An arginine on a β-strand of the fibronectin type-III domain of human ephrin type-A receptor 2 marked the site addressed by a 91-residue minibinder. All structures and effects described here came from computational prediction, and none was confirmed by experiment.

Target sequence: PPSAPHYLTAVGMGAKVELRWTPPQDSGGREDIVYSVTCEQCWPESGECGPCEASVRYSEPPHGLTRTSVTVSDLEPHMNYTFTVEARNGVSGLVTSRSFRTASV

Starting binder sequence: DNLYMIIQSDPTEDDLQERSQDLYDIILEFLEENPGYSGDITIEFFDENDEELASIIFYYNADGTYSYEVSEGYELDIDGDEMTFRPKDDN

A model of the two together, with the target as the first chain:
Amino acid sequence: PPSAPHYLTAVGMGAKVELRWTPPQDSGGREDIVYSVTCEQCWPESGECGPCEASVRYSEPPHGLTRTSVTVSDLEPHMNYTFTVEARNGVSGLVTSRSFRTASV
Amino acid sequence: DNLYMIIQSDPTEDDLQERSQDLYDIILEFLEENPGYSGDITIEFFDENDEELASIIFYYNADGTYSYEVSEGYELDIDGDEMTFRPKDDN
Repeated sequence: PPSAPHYLTAVGMGAKVELRWTPPQDSGGREDIVYSVTCEQCWPESGECGPCEASVRYSEPPHGLTRTSVTVSDLEPHMNYTFTVEARNGVSGLVTSRSFRTASV
Repeated sequence: DNLYMIIQSDPTEDDLQERSQDLYDIILEFLEENPGYSGDITIEFFDENDEELASIIFYYNADGTYSYEVSEGYELDIDGDEMTFRPKDDN
């Protein structure tokens, strides 16, 4: 399987975050690497966590990505988000996750 | 709005410096696109165990002046478009 994506960077402003990463150094011997981004959110007041609300929007569909960046928008203020990026070569993959907290507006 | 930036890097001095300069370049581009910005810009670096390694917070004022804070054990030097961010060394 490919190694995990490297240097996962989250650059946030307001209700948006741009996620960027570097392709895995070891592609697992294949050139058909694709990426998936998943989103969890945790509500600070209750501490409950779950899948991100459907209002969250991606600049591209967050599955089958072939580029190493995606912008996520329509995030809620004062919310803890965790984005996980998986690199797959068609059979298996590894993941890298980064938490991001939106600021108040 | 506040700008908040997070990066995961390997914990070498060269990686830290290179990544922090990349993020500073992004900050400079943001400020050019948003004249008169006032707010906080936060950079956080995490190690491979997902534990905080270092941080920088810039406090920008609308008139273009700013100050910054860095995490304990680190130092930051800014010279125009270049920044040096590294652990304090006791060589």

That arginine, target R98, initially met binder I6, Q8 and D50. The binder's first strand paired with the target through backbone hydrogen bonds from Y4 to target G12 and from I6 to target A10. On the binder's helix, R19 lay against target Y7 and F30 against target M13. Each variant was made from, and compared with, the best design so far, called the incumbent.

Variant 1, D1→S/L3→S/Y4→L, scored above the starting design and became the incumbent. Binder position 3 lost its packing against target V11 and M13, and position 4 lost its backbone bond to target G12 and its contact with F100. The pose shifted, releasing binder I6 from target A10 and bringing binder F46 against target R98. These changes, mostly losses, did not readily explain the gain.

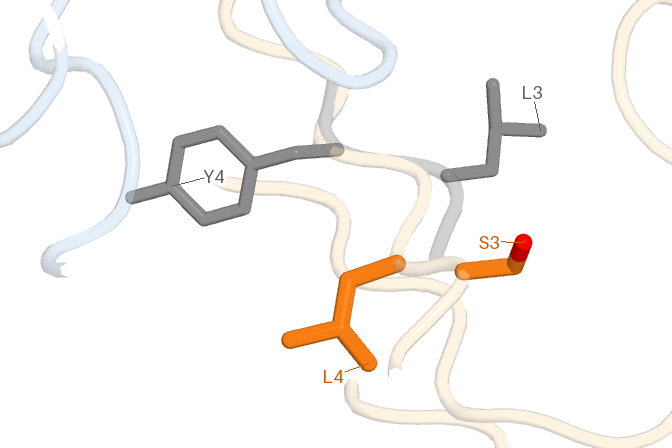
Y4→L and L3→S, with the old binder laid onto the new pose, old side chains in gray and new ones in orange; target residues, blue in other close-ups, are too distant to appear. Only one of the repeated predictions is pictured each time, with dashes for its possible hydrogen bonds; only those that persist from model to model count as bonds in the text.

Variant 2, Q8→F/D15→Q/N61→A, was predicted to bind much more weakly and could not be placed reliably. Binder D15 had hydrogen-bonded to target Y7, whereas Q8 only grazed the target and N61 made no lasting contact. Losing the charged acceptor may have mattered, as may the bulky ring added to the first strand.

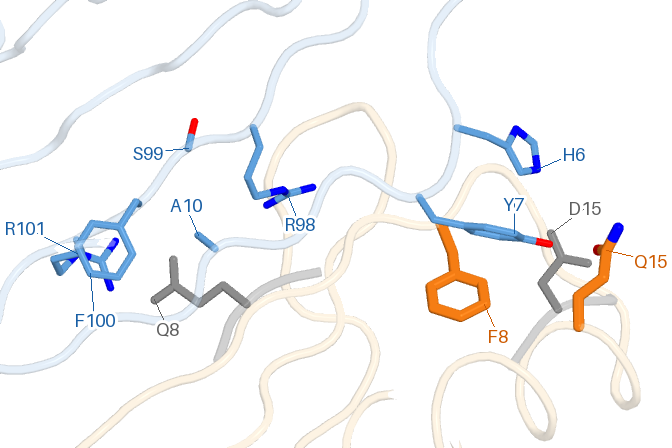
Q8→F and D15→Q overlaid on the earlier pose, near target H6, Y7, R98 and F100.

Variant 3, I7→Y/Q8→F/E18→V, scored below the incumbent, with no dependable pose. Binder I7 and Q8 had lightly touched target L8 to A10, and binder E18 had no stable partner. Adjacent aromatics may have been hard to fit along the pairing strand.

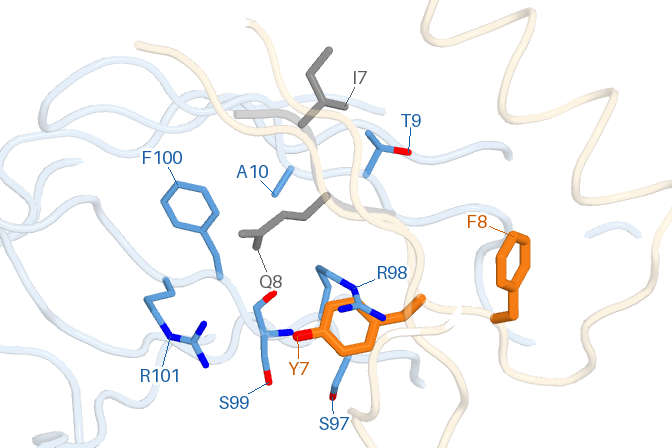
I7→Y and Q8→F overlaid on the earlier pose, with target T9, A10, R98 and F100.

In variant 4, F30→I alone was computed to be unfavorable. The binder's phenylalanine had rested on target M13, while isoleucine only brushed target V11 and M13. A broad aromatic face suits a flexible methionine side chain, and the shorter, branched replacement probably could not cover it.

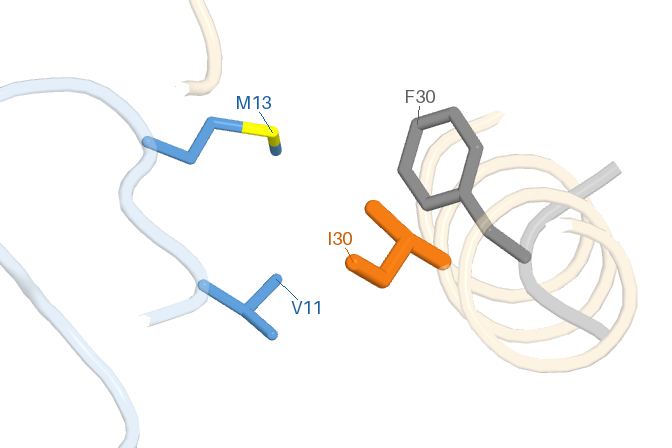
F30→I beside target V11 and M13.

Variant 5, I6→L/S9→G/D50→E, was expected to reduce affinity sharply, and its binding mode was unresolved. Binder D50 had formed a salt bridge with target R98, while I6 and S9 made only glancing contacts. Glutamate keeps the charge but moves it outward, and glycine can loosen a strand, so either could have contributed.

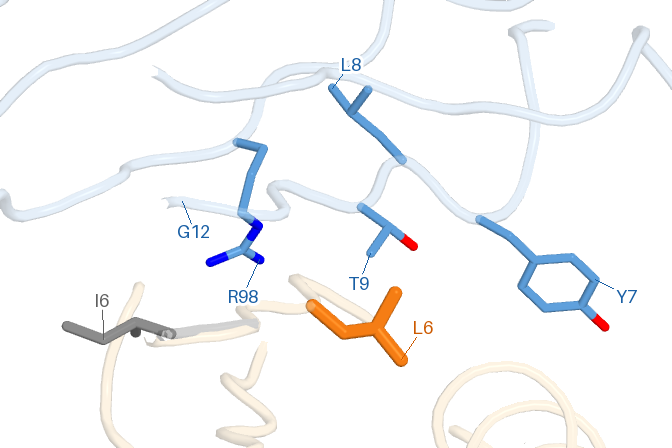
I6→L superposed on the earlier pose, with target Y7, L8, T9, G12 and R98.

Variant 6, R19→Y/F30→V/F46→Y, scored far below the incumbent and gave no trustworthy complex. The original binder residues had packed against target Y7, M13 and R98, respectively. Valine plausibly shared the shortcoming of isoleucine at position 30, although its part could not be separated from the others.

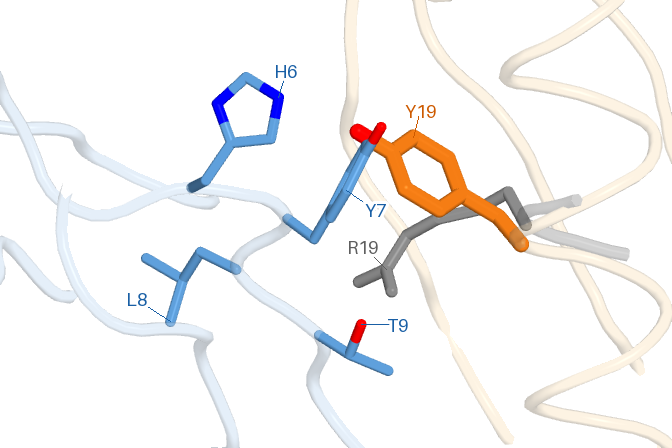
R19→Y superposed on the earlier pose, beside target H6, Y7, L8 and T9.

Variant 7, D22→R, was predicted to bind more tightly and was carried forward. Neither residue at this helix position touched the target consistently, and binder F46 slackened its contact with target R98. The contacts therefore offered no explanation, although the charge reversal might have acted indirectly.

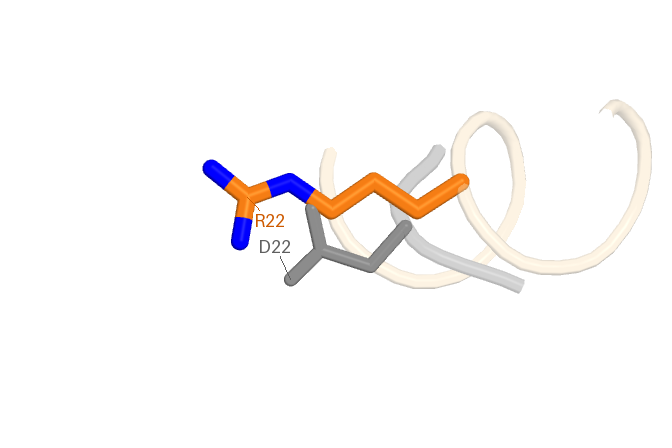
D22→R, with no target residue near enough to be drawn.

The single mutation in variant 8, R19→H, was computed to be strongly unfavorable and left the binder's placement uncertain. Binder R19 had lain against target Y7. Arginine can lay its long chain and flat, charged tip over an aromatic ring, which the shorter, mostly neutral histidine probably could not reproduce.

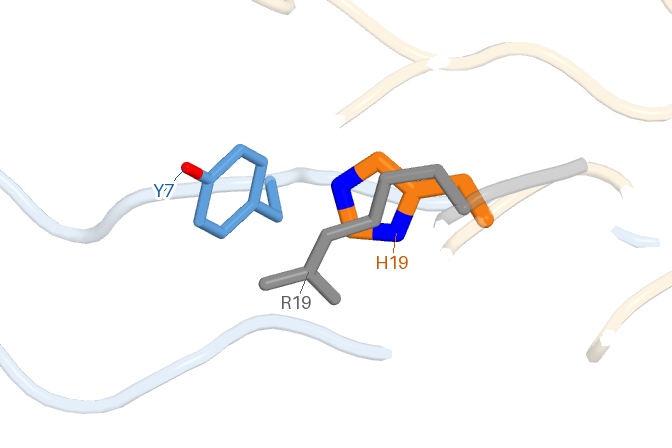
R19→H mapped onto the earlier pose, next to target Y7.

Variant 9, S3→H/I6→V/R19→K, was predicted to bind far more weakly, without a credible pose. In the incumbent, binder I6 packed against target V11 and binder R19 against target Y7, while S3 barely reached the target. Keeping a positive charge at position 19 was not enough in this combination, perhaps because lysine lacks a planar tip or because valine offered less surface.

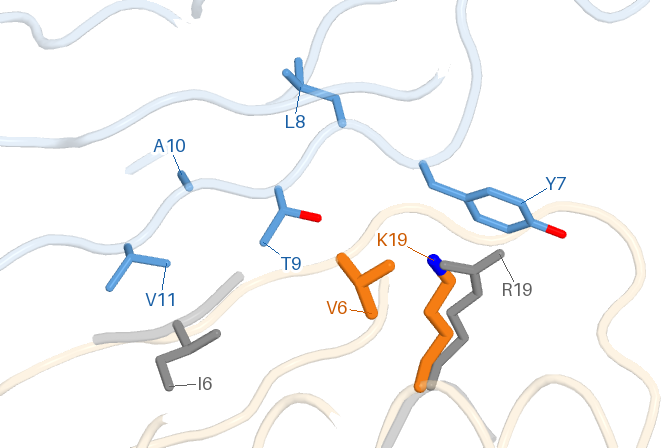
I6→V and R19→K mapped onto the earlier pose, along target Y7 to V11.

Variant 10, I6→R/R19→Q/F46→Y, scored far below the incumbent and had no reliable binding mode. It put a charge where binder I6 had met hydrophobic target V11 and removed the arginine beside target Y7, both plausible costs. Binder F46 had only skimmed target R98.

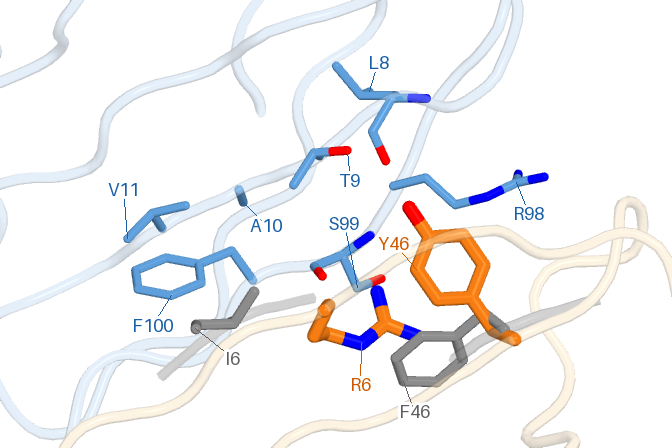
I6→R and F46→Y laid onto the earlier pose, with target T9, V11, R98 and F100.

Variant 11, I7→V/P11→V/Y68→F, was expected to enhance affinity greatly and became the incumbent. Binder V7 kept the backbone bond to target A10 and the packing against F100, and also lay against R98. Binder D10 exchanged its salt bridge with target R98 for packing against target H6 and Y7 and a hydrogen bond to the Y7 backbone. Binder position 11 still only grazed target Y7, and position 68 had no steady contact. Valine may have fitted better at position 7, or removing proline may have freed the loop around D10, but no mutation was tested alone.

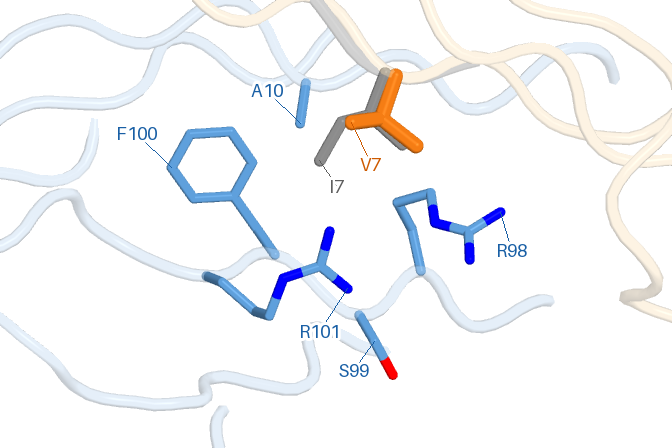
I7→V among target A10, R98, S99, F100 and R101.

Variant 12, V7→D, scored below the new incumbent. The backbone bond to target A10 survived, but packing against target R98 and F100 disappeared, and binder M5 also lost F100. Aspartate formed no salt bridge with the nearby arginine, suggesting that this spot favored nonpolar contact over complementary charge.

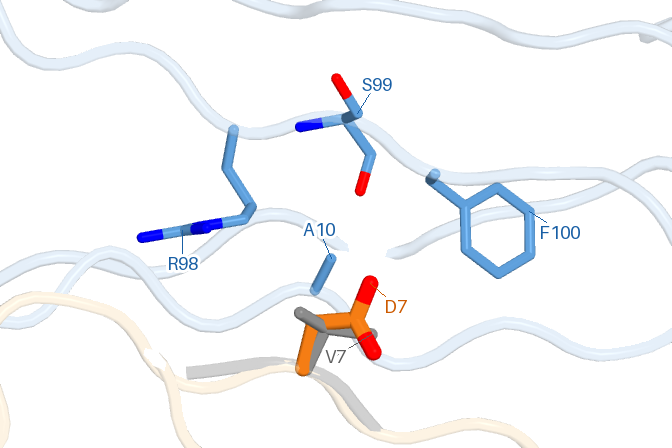
V7→D with target A10, R98, S99 and F100.

For variant 13, M5→Q/S9→P/N61→D, much weaker binding was predicted, and no pose was convincing. Binder M5 had paired with target G12 and packed against F100, while binder S9 had hydrogen-bonded to the target L8 backbone and to R98. Proline lacks the amide hydrogen used in strand pairing, and glutamine is a more polar neighbor for a phenyl ring, so both were likely liabilities.

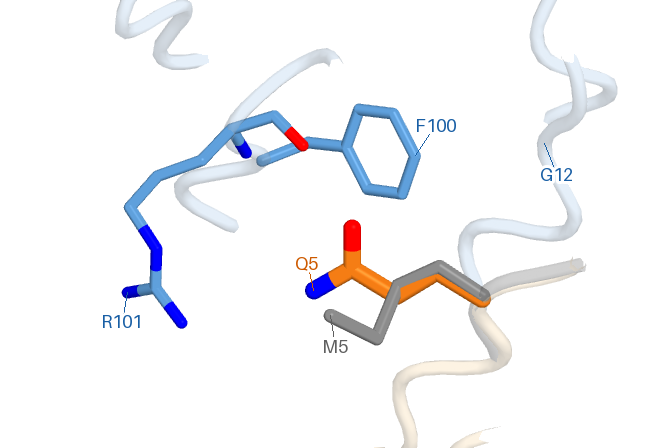
M5→Q laid onto the earlier pose, near target G12, F100 and R101.

Variant 14, L4→N/V7→E/D10→L, was computed to be highly unfavorable and could not be positioned with confidence. Polar groups replaced binder L4, which had covered target M13, and binder V7, which had met target R98 and F100. Leucine also removed the carboxylate near the target Y7 backbone. Each mutation seemed to oppose the local chemistry.

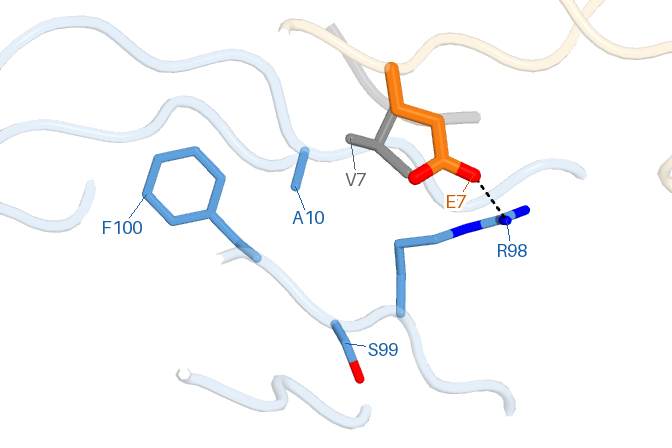
V7→E with target A10, R98, S99 and F100.

Variant 15, M5→V/F30→V/Y37→H, scored far below the incumbent, its placement unresolved. Binder F30 and Y37 had both leaned on target M13, and binder M5 on target F100. All the replacements were smaller and presumably left these hydrophobic side chains less well covered.

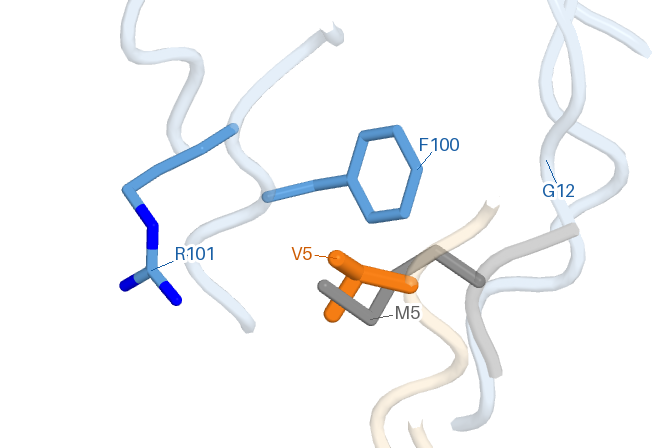
M5→V overlaid on the earlier pose, near target G12, F100 and R101.

A large reduction in affinity was expected for variant 16, R19→E/L23→T/F30→L, which yielded no dependable complex. These binder helix positions had met target Y7, T9 (lightly) and M13, respectively. Earlier single mutations at positions 19 and 30 suggested that losing the arginine and the aromatic ring both contributed.

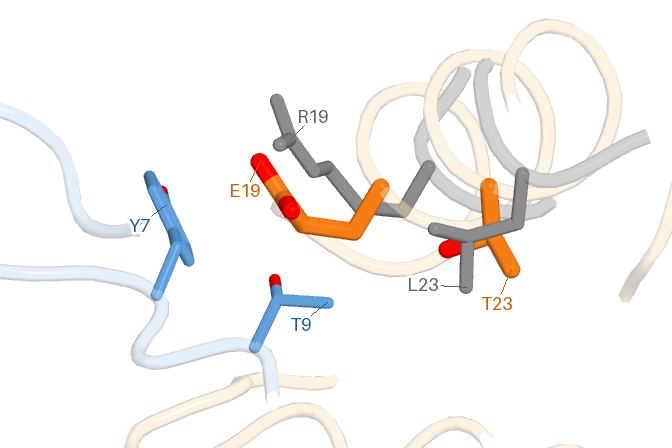
R19→E and L23→T beside target Y7 and T9.

Variant 17, S1→M/S9→Q/I26→K, was predicted to bind much more weakly and lacked a reliable pose. Binder S1 and I26 had made only marginal contacts, the latter with target R20. Glutamine may have been too long to reproduce the bonds from binder S9 to target L8 and R98, and lysine may have been unwelcome near the positive R20.

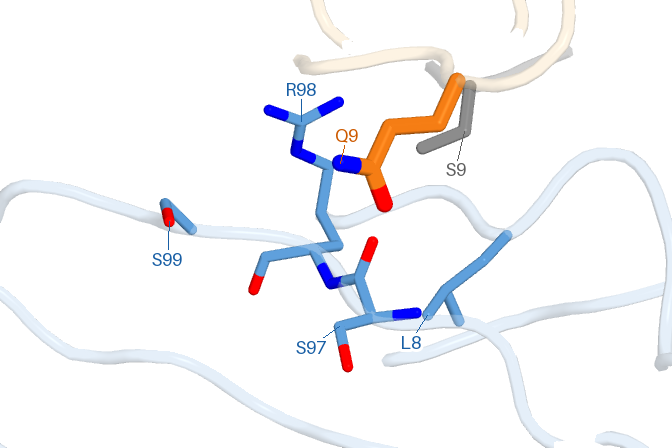
S9→Q overlaid on the earlier pose, with target L8, S97, R98 and S99.

Variant 18, S9→A/D10→S/F30→H, was computed to be strongly unfavorable. Binder A9 kept its backbone pairing with target L8 but lost the serine's additional hydrogen bonds to L8 and R98. Binder S10 merely brushed target Y7, and binder Q8 stopped packing against target T9. Because binder H30 still met target M13, the lost polar contacts seemed the likelier cause, though they were not isolated.

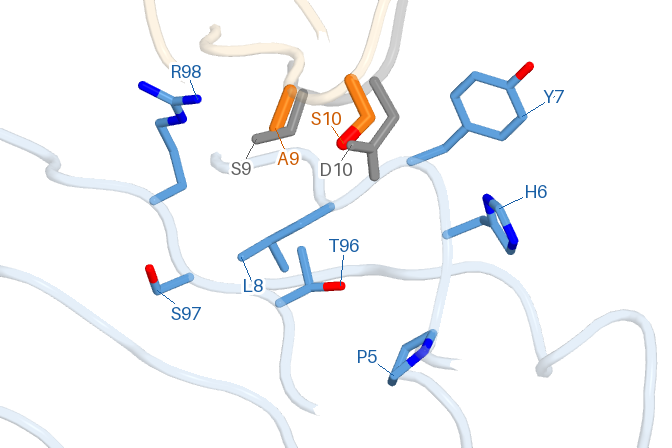
S9→A and D10→S with target P5 to L8 and T96 to R98.

The best design overall was variant 11, which carried D1→S/L3→S/Y4→L/I7→V/P11→V/D22→R/Y68→F. It scored far above the starting design, and its interface was predicted with confidence.

Final binder sequence: SNSLMIVQSDVTEDDLQERSQRLYDIILEFLEENPGYSGDITIEFFDENDEELASIIFYYNADGTYSFEVSEGYELDIDGDEMTFRPKDDN

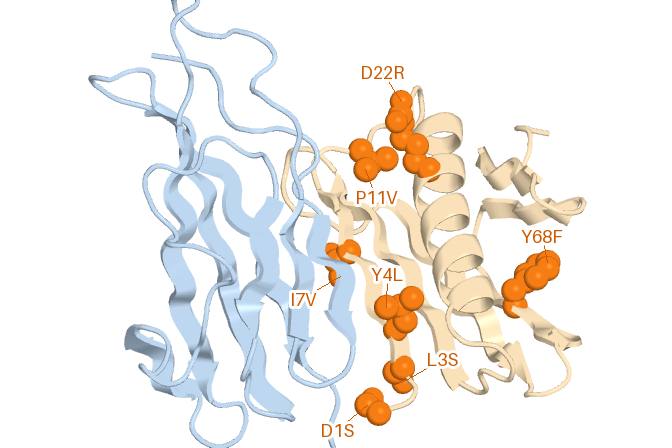
The whole final complex, with the target in pale blue, the binder in pale orange and side chains that differ from the start as orange spheres.

The predictions favored a binder strand pairing through M5, V7 and S9 with target G12, A10 and L8, a register shifted by one residue from the start. Along it, they favored nonpolar side chains at binder positions 4 to 7, against target M13, F100, V11 and R98. The strand then turned polar, with binder Q8 bonding to target T9, a small hydroxyl at position 9 reaching target L8 and R98, and the adjoining D10 meeting the target Y7 backbone. Around this strand, binder R19 and D15 engaged target Y7, the aromatic F30 and Y37 covered target M13, and F46 and D50 met target R98.

Single mutations gave the clearest support for arginine at binder position 19, phenylalanine at 30 and a nonpolar residue such as valine at 7. Arginine at 22 was also favored, for no evident structural reason. The predictions argued against shortening the side chains at 19 and 30 or placing an acid at 7 and, from combined mutations only, against crowding the strand with aromatics or replacing S9 and D10.